Mutating a minibinder against an mRNA interferase

The target is an mRNA interferase from unclassified Candidatus Melainabacteria.

Target sequence: MAKSLSFYRPRRSEVWIVELDPTRGHEIQKTRYCLVIQSDVLNKRLPTFIIAPITSIVREDWHPIGIVLKKGEGGLTKESQVMLNQIKAADITRFKRKTGKLNDATMKQINESLNFVLSLE

Starting binder sequence: SEDERQEALIQIALTMLQFMQYFQSAQRRGGDSEEIRQEIERFMRIFQEAMQALRNGQFNMEEFARAIMQ

Here is the predicted structure of the unmutated complex.
Amino acid sequence: MAKSLSFYRPRRSEVWIVELDPTRGHEIQKTRYCLVIQSDVLNKRLPTFIIAPITSIVREDWHPIGIVLKKGEGGLTKESQVMLNQIKAADITRFKRKTGKLNDATMKQINESLNFVLSLE
Amino acid sequence: SEDERQEALIQIALTMLQFMQYFQSAQRRGGDSEEIRQEIERFMRIFQEAMQALRNGQFNMEEFARAIMQ
Repeated sequence: MAKSLSFYRPRRSEVWIVELDPTRGHEIQKTRYCLVIQSDVLNKRLPTFIIAPITSIVREDWHPIGIVLKKGEGGLTKESQVMLNQIKAADITRFKRKTGKLNDATMKQINESLNFVLSLE
Repeated sequence: SEDERQEALIQIALTMLQFMQYFQSAQRRGGDSEEIRQEIERFMRIFQEAMQALRNGQFNMEEFARAIMQ
């Protein structure tokens, strides 16, 4: 059943393919790998999820706002970078497929980047 | 714990940024300015109360979630 994902709610640290920018008409939907960064307490209750997009363009000068993911982590097919300065919210209906999840060490780096980007200290 | 407090702070800040972006978009679309202002004030009170609760060691994520859903 193609609808099985509609009952599974995204969780923090998971990587999903998410539909971000629908166009009009015969919509060519832009989909991207995205990391879920919203707390699971909120994920259980809210209709929207806070995500950070993932790009296959990796640049060293994006540290610390961009966190590099090795090929294979989170189900990614190539070395990629999570952009913590491009946070957005997505409705549950835009989540298409879970591809994987980040390990604890990487999520620690994600948290450190978020502290920096959000000026928390 | 300190880690729990840090994670709560991240989540409050993320949620606040999302709502700021949402309200800016609503204003650009020509929404009712007074209704938008009133909703901004309501959410700002929710965020202020969450920050106060966090400082007092009283923060509860479920209560925060329920407040923002109303």

All structures and outcomes here are computed predictions, and none has been measured in an experiment.

What does A65E, in the binder's third helix, do to the starting design? The variant is far less likely to bind, by the model. Ala65 only grazes the target's Leu42 and Arg45, and with glutamate there the binder cannot be placed with confidence. A nearby arginine might seem to invite an acid, but the site probably lacks room for a longer side chain.

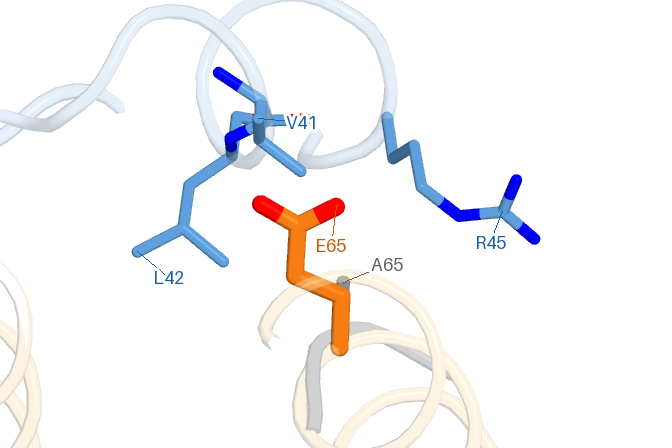
A65E laid onto the starting design's pose, with the old side chain in gray, the new one in orange and target residues Val41, Leu42 and Arg45 in blue. These views use one predicted model apiece and draw its polar contacts as dashes; only those that persist from model to model count as bonds in the text.

How does I10S, in the binder's first helix, compare with the starting design? Predicted affinity is much lower. Ile10 rests against the target's Leu114 and Leu120, whereas the serine variant has no reliable bound arrangement. A short, polar side chain presumably cannot reach and cover these leucines.

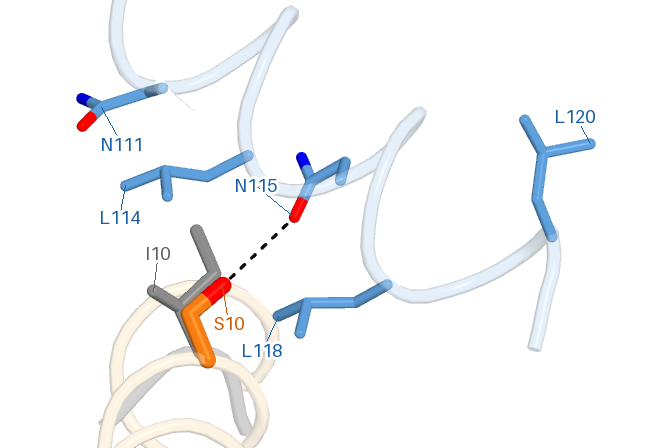
I10S with target residues Asn111, Leu114, Asn115, Leu118 and Leu120.

What happens when M61W puts an aromatic ring on the third helix? The mutation is computed to be unfavorable. Tryptophan lies against the target's Ser39 and Val41, as methionine does, and the binder's Phe64 gains a contact with target Leu42. These contacts do not explain the decline.

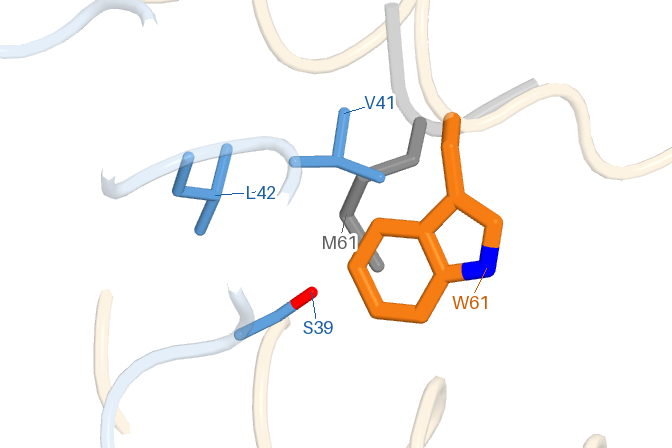
M61W beside the target's Ser39, Val41 and Leu42.

How does the first helix take Q11D? The model finds this variant less likely to bind. Gln11 hydrogen bonds to the backbone of the target's Ile37 and Ser39 and lies along Gln38 and Ser39 in that loop. Aspartate keeps only the packing against Ser39, plausibly because it is shorter and has no side-chain hydrogen bond donor. Elsewhere, binder Gln18 gains a hydrogen bond to target Thr48, while binder Leu14 loses touch with target Ile87.

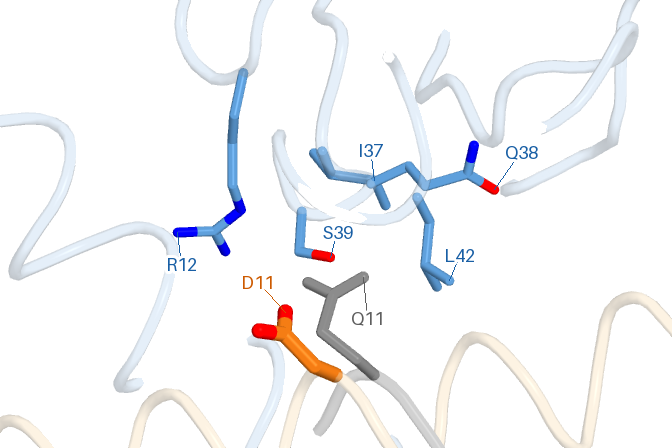
Q11D with target residues Arg12, Ile37, Gln38, Ser39 and Leu42.

What follows from R66D, a charge reversal on the third helix? Predicted affinity is higher. Arg66 holds a positive charge close to the target's Arg45, and Asp66 replaces that likely repulsion with a salt bridge. The binder's Glu62 also gains a backbone hydrogen bond with the same arginine. Relief of the repulsion may matter as much as any new bond. This variant replaces the starting design as the current lead.

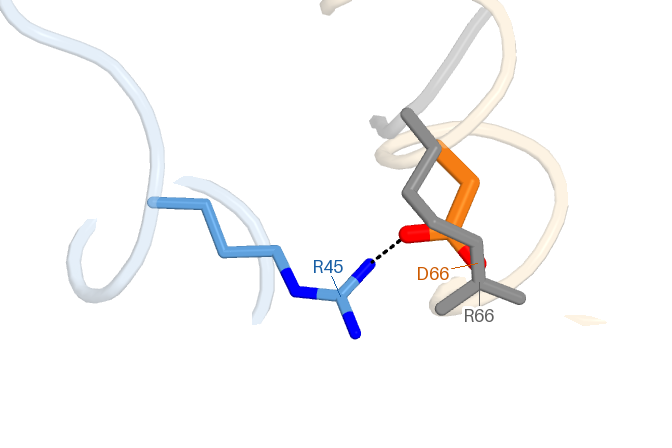
R66D next to the target's Arg45.

With Asp66 in place, what is the effect of Q11L? It is computed to be strongly unfavorable. The current lead uses Gln11 to hydrogen bond to the target backbone at Ile37 and Ser39, and with leucine no trustworthy complex emerges. Leucine is similar in bulk but has no polar group, which suggests that filling the space is not enough.

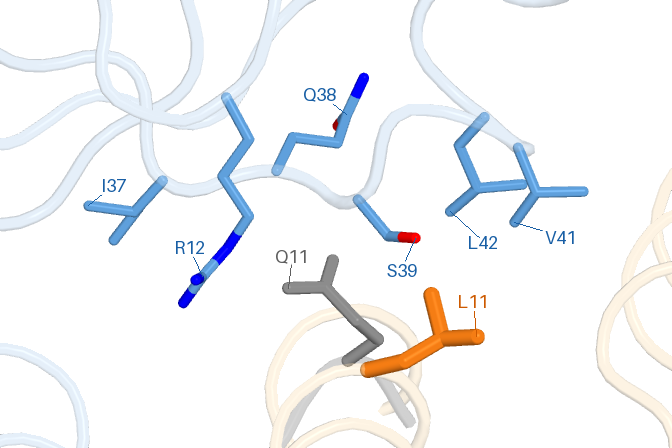
Q11L among target residues Arg12, Ile37, Gln38, Ser39, Val41 and Leu42.

What about Q6Y, near the start of the first helix? Predicted affinity is lower than for the current lead. Gln6 just brushes the target's Asn115, while tyrosine packs against it, and the binder's Met69 adds a contact with target Pro47. The contacts offer no clear cause, and they show that added packing need not improve a prediction.

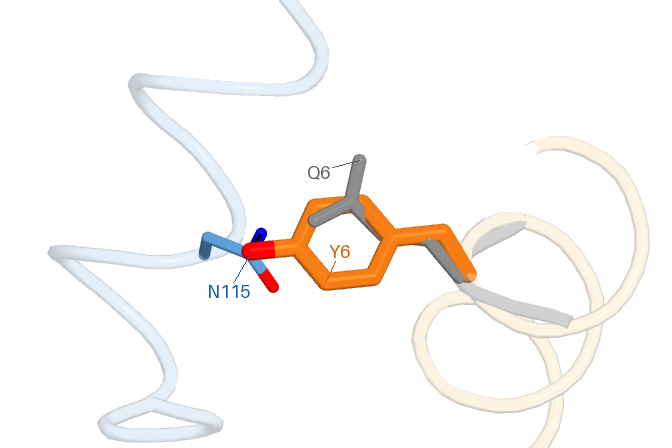
Q6Y alongside the target's Asn115.

How does Q11F fare? By the model, the variant is much less likely to bind. Phenylalanine leans on the target's Ser39 and Leu42, but glutamine's hydrogen bonds to the target backbone are gone, along with its contact with target Gln38. Taken with the aspartate and leucine variants, this points to a need for the amide of Gln11, which can satisfy exposed backbone groups in the loop.

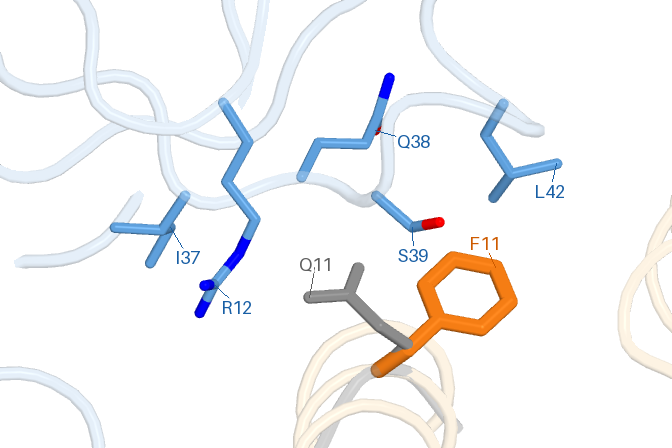
Q11F with the target's Arg12, Ile37, Gln38, Ser39 and Leu42.

What does Q18E do, farther along the first helix? This mutation is computed to be unfavorable. Gln18 sits against the target's strand residues Ile50, Lys88 and Ala89 and hydrogen bonds to the backbone of Ala89. Glutamate bonds to target Thr48 instead, keeping the contacts with Ile50 and Ala89 but losing Lys88. A likely cost is holding a full charge against a largely nonpolar patch, with no salt bridge to offset it.

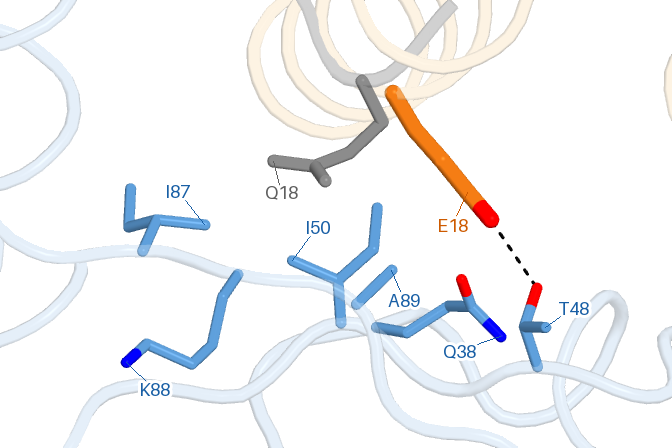
Q18E with target residues Gln38, Thr48, Ile50, Ile87, Lys88 and Ala89.

Where does F64L, on the third helix, leave the design? Predicted affinity is about the same. Phe64 makes only glancing contact with the target's Leu42, and leucine has no consistent partner on the target. The backbone hydrogen bond between binder Glu62 and target Arg45 also disappears. Neither that bond nor the ring appears essential, and the current lead keeps Phe64.

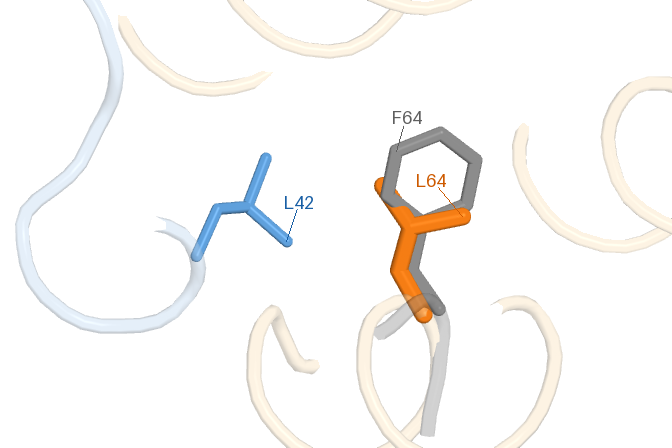
F64L near the target's Leu42.

What does A65E do now that its neighbor in the binder is Asp66? The variant is far less likely to bind than the current lead, according to the model. Ala65 here packs against the target's Arg45, and glutamate again leaves the binder without a dependable placement. The penalty appears with either charge at binder position 66, so it probably arises at position 65 itself.

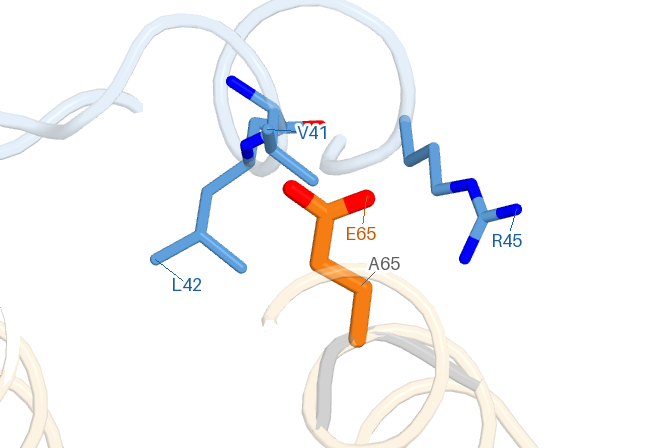
A65E laid onto the earlier design's pose, with target residues Val41, Leu42 and Arg45.

And how does the uncharged A65M behave? It is computed to be highly unfavorable. Alanine fits against the target's Arg45, but methionine yields no convincing bound structure. Since an acidic side chain and a flexible nonpolar one both do badly, size is the likeliest shared problem.

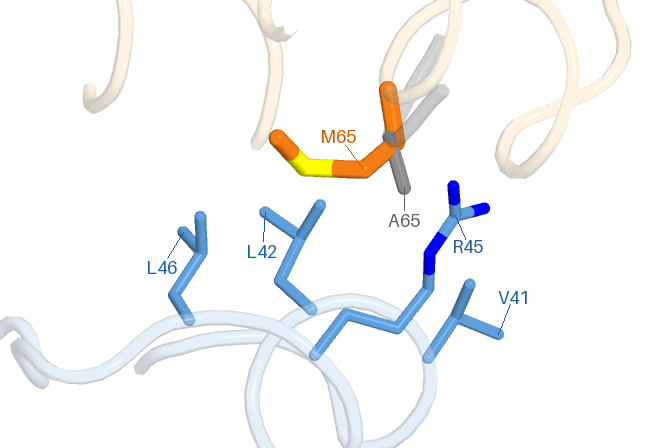
A65M with the target's Val41, Leu42, Arg45 and Leu46.

What comes of I10R in the first helix? The variant is more likely to bind, by the model. Arginine keeps isoleucine's contacts with the target's Asn111, Leu114 and Leu120, adds one with Leu118 and hydrogen bonds to Asn115. Its long hydrocarbon stem seems to supply the packing that serine could not, and the gains apparently outweigh a like charge nearby on target Arg12. Meanwhile, binder Ala13 shifts from target Leu120 to Leu118, and binder Met69 meets target Pro47. The current lead now carries I10R and R66D.

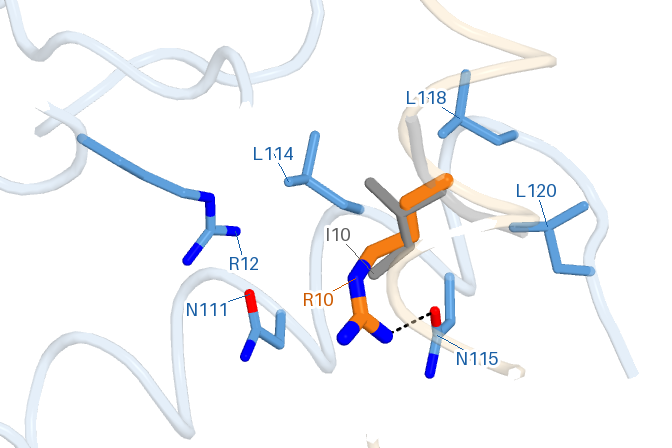
I10R among target residues Arg12, Asn111, Leu114, Asn115, Leu118 and Leu120.

How does this new lead respond to Q18V? Its predicted affinity rises. Valine gives up the hydrogen bond to the backbone of target Ala89 but still touches the target's Ile50, Lys88 and Ala89. In addition, binder Leu17 now packs against target Ile87, and binder Gln21 hydrogen bonds to that residue's backbone. A compact side chain may let this end of the helix settle more snugly. Q18V joins I10R and R66D in the current lead.

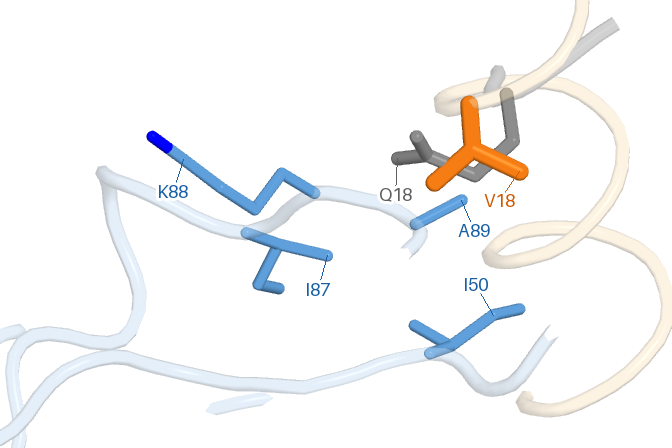
Q18V beside the target's Ile50, Ile87, Lys88 and Ala89.

What is the result of V18F at the same spot? The model makes this variant much less likely to bind. Of valine's target partners, phenylalanine retains Ala89 and loses Ile50 and Lys88. The binder's Leu17 and Gln21 let go of target Ile87, and even the distant binder Leu9 parts from target Leu120. The ring seems too bulky and may push the helix out of position.

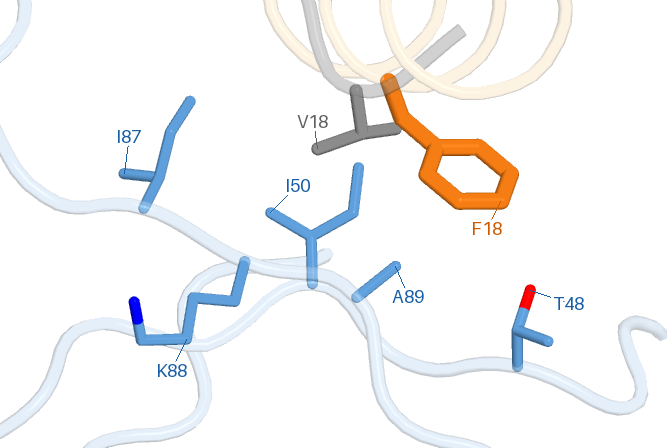
V18F with target residues Thr48, Ile50, Ile87, Lys88 and Ala89.

How does V18T compare with the current lead? The mutation is computed to be roughly neutral. Threonine has nearly the same branched shape as valine and meets the same target residues, Ile50, Lys88 and Ala89. Its hydroxyl is tolerated, suggesting that size and shape count for more here than strict hydrophobicity. Val18 stays.

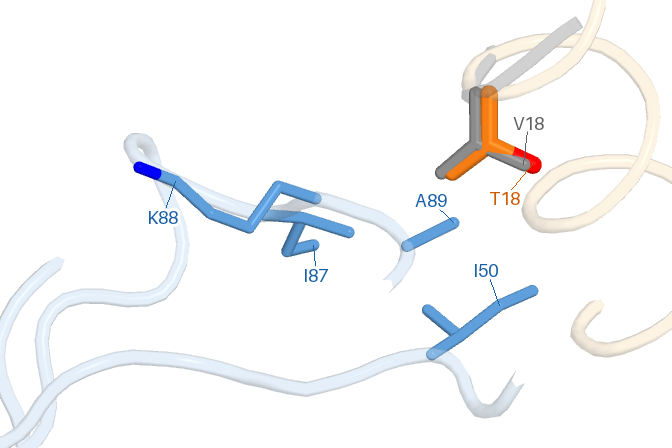
V18T next to the target's Ile50, Ile87, Lys88 and Ala89.

What happens with E7W, early in the first helix? Predicted affinity is far lower. Glu7 forms a salt bridge with the target's Arg12, which tryptophan trades for packing against target Arg12 and Ser39. Binder Leu17 loses target Ile87, although binder Glu62 gains packing and a salt bridge with target Arg45. Losing the acid may be especially costly because the binder's own Arg10 also lies near target Arg12.

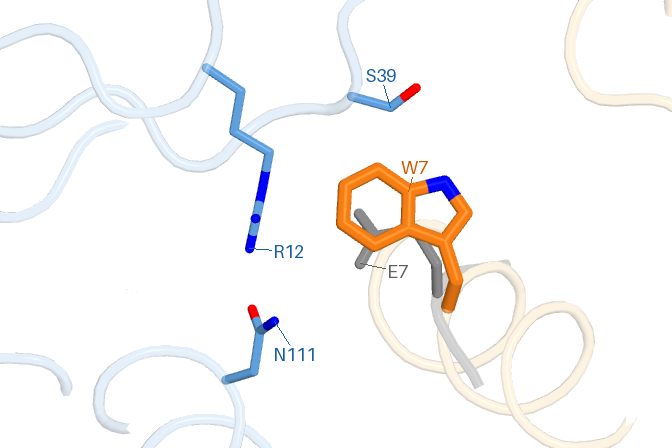
E7W with target residues Arg12, Ser39 and Asn111.

What does R5K do, close to the binder's amino terminus? The variant is about as likely to bind as the current lead, by the model. Neither arginine nor lysine makes lasting contact with the target, and the charge is preserved. Binder Glu62 picks up packing against target Arg45 with no evident benefit, and the mutation is not carried forward.

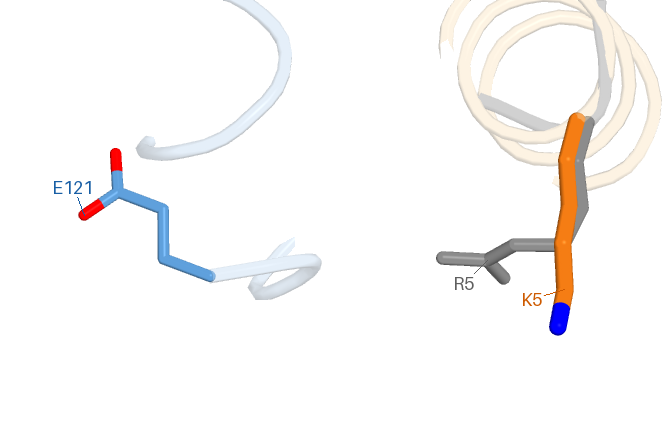
R5K shown with the target's Glu121.

How does D66G affect the design? Predicted affinity is essentially unchanged. Glycine hardly reaches the target's Arg45, so the salt bridge from Asp66 is lost, but binder Glu62 forms one in its place. The earlier gain from R66D may therefore come mainly from removing the arginine, or Glu62 may be compensating. The current lead keeps Asp66.

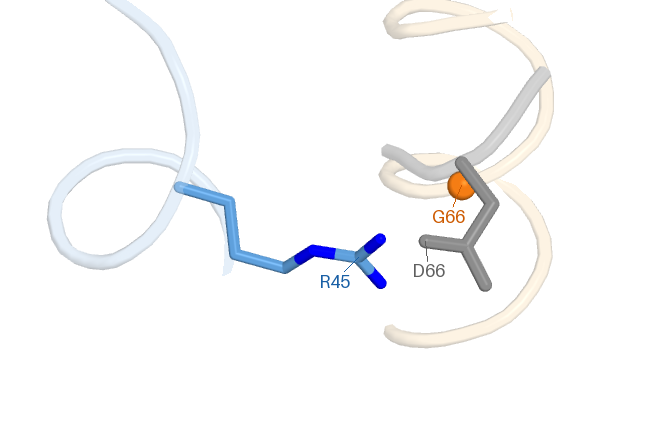
D66G beside the target's Arg45.

The best design overall combines I10R, Q18V and R66D. Its interface is predicted with confidence, and by the model it is far more likely to bind than the starting design.

Final binder sequence: SEDERQEALRQIALTMLVFMQYFQSAQRRGGDSEEIRQEIERFMRIFQEAMQALRNGQFNMEEFADAIMQ

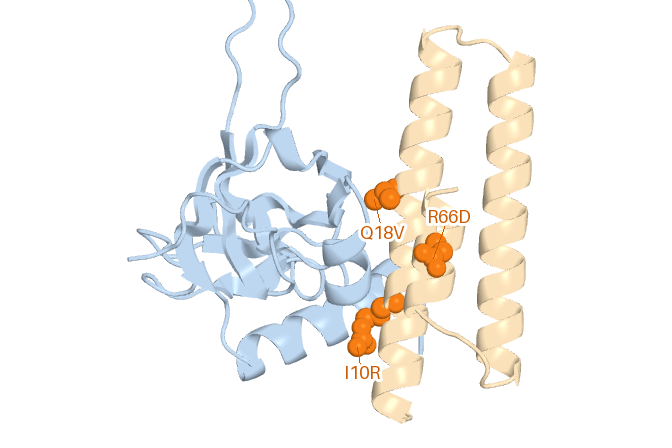
The whole final complex, with the target in pale blue, the binder in pale orange and the side chains that differ from the start as orange spheres.

Against this target, the predictions favor an interface carried by the binder's first and third helices. On the first, they favor an acid at position 7 to pair with target Arg12, and glutamine at 11 to hydrogen bond to the target backbone at Ile37 and Ser39. Position 10 suits a side chain large enough to cover target Leu114 and Leu120, with arginine also bonding to Asn115. Position 18 suits a small branched residue, valine or threonine, against target Ile50, Lys88 and Ala89. Around these, the binder's Leu9, Ala13, Leu14 and Leu17 cover a nonpolar target surface formed by Ile37, Ile50, Ile87, Leu118 and Leu120, and binder Gln21 bonds to the backbone of Ile87, though no mutation tests these binder positions.

On the third helix, the predictions favor a small alanine at 65 and no positive charge at 66, with an acid at 66 or 62 to meet target Arg45. The binder's Met61, Ile68 and Met69 supply nonpolar packing across target Val41, Leu42, Leu46 and Pro47, while binder positions 5 and 64 tolerate the conservative changes tried. The predictions argue against replacing Gln11, enlarging Ala65, shrinking position 10 to serine or placing glutamate at 18. They also discourage adding aromatic bulk, since the rings tried at binder positions 6, 7, 11, 18 and 61 all lower predicted affinity.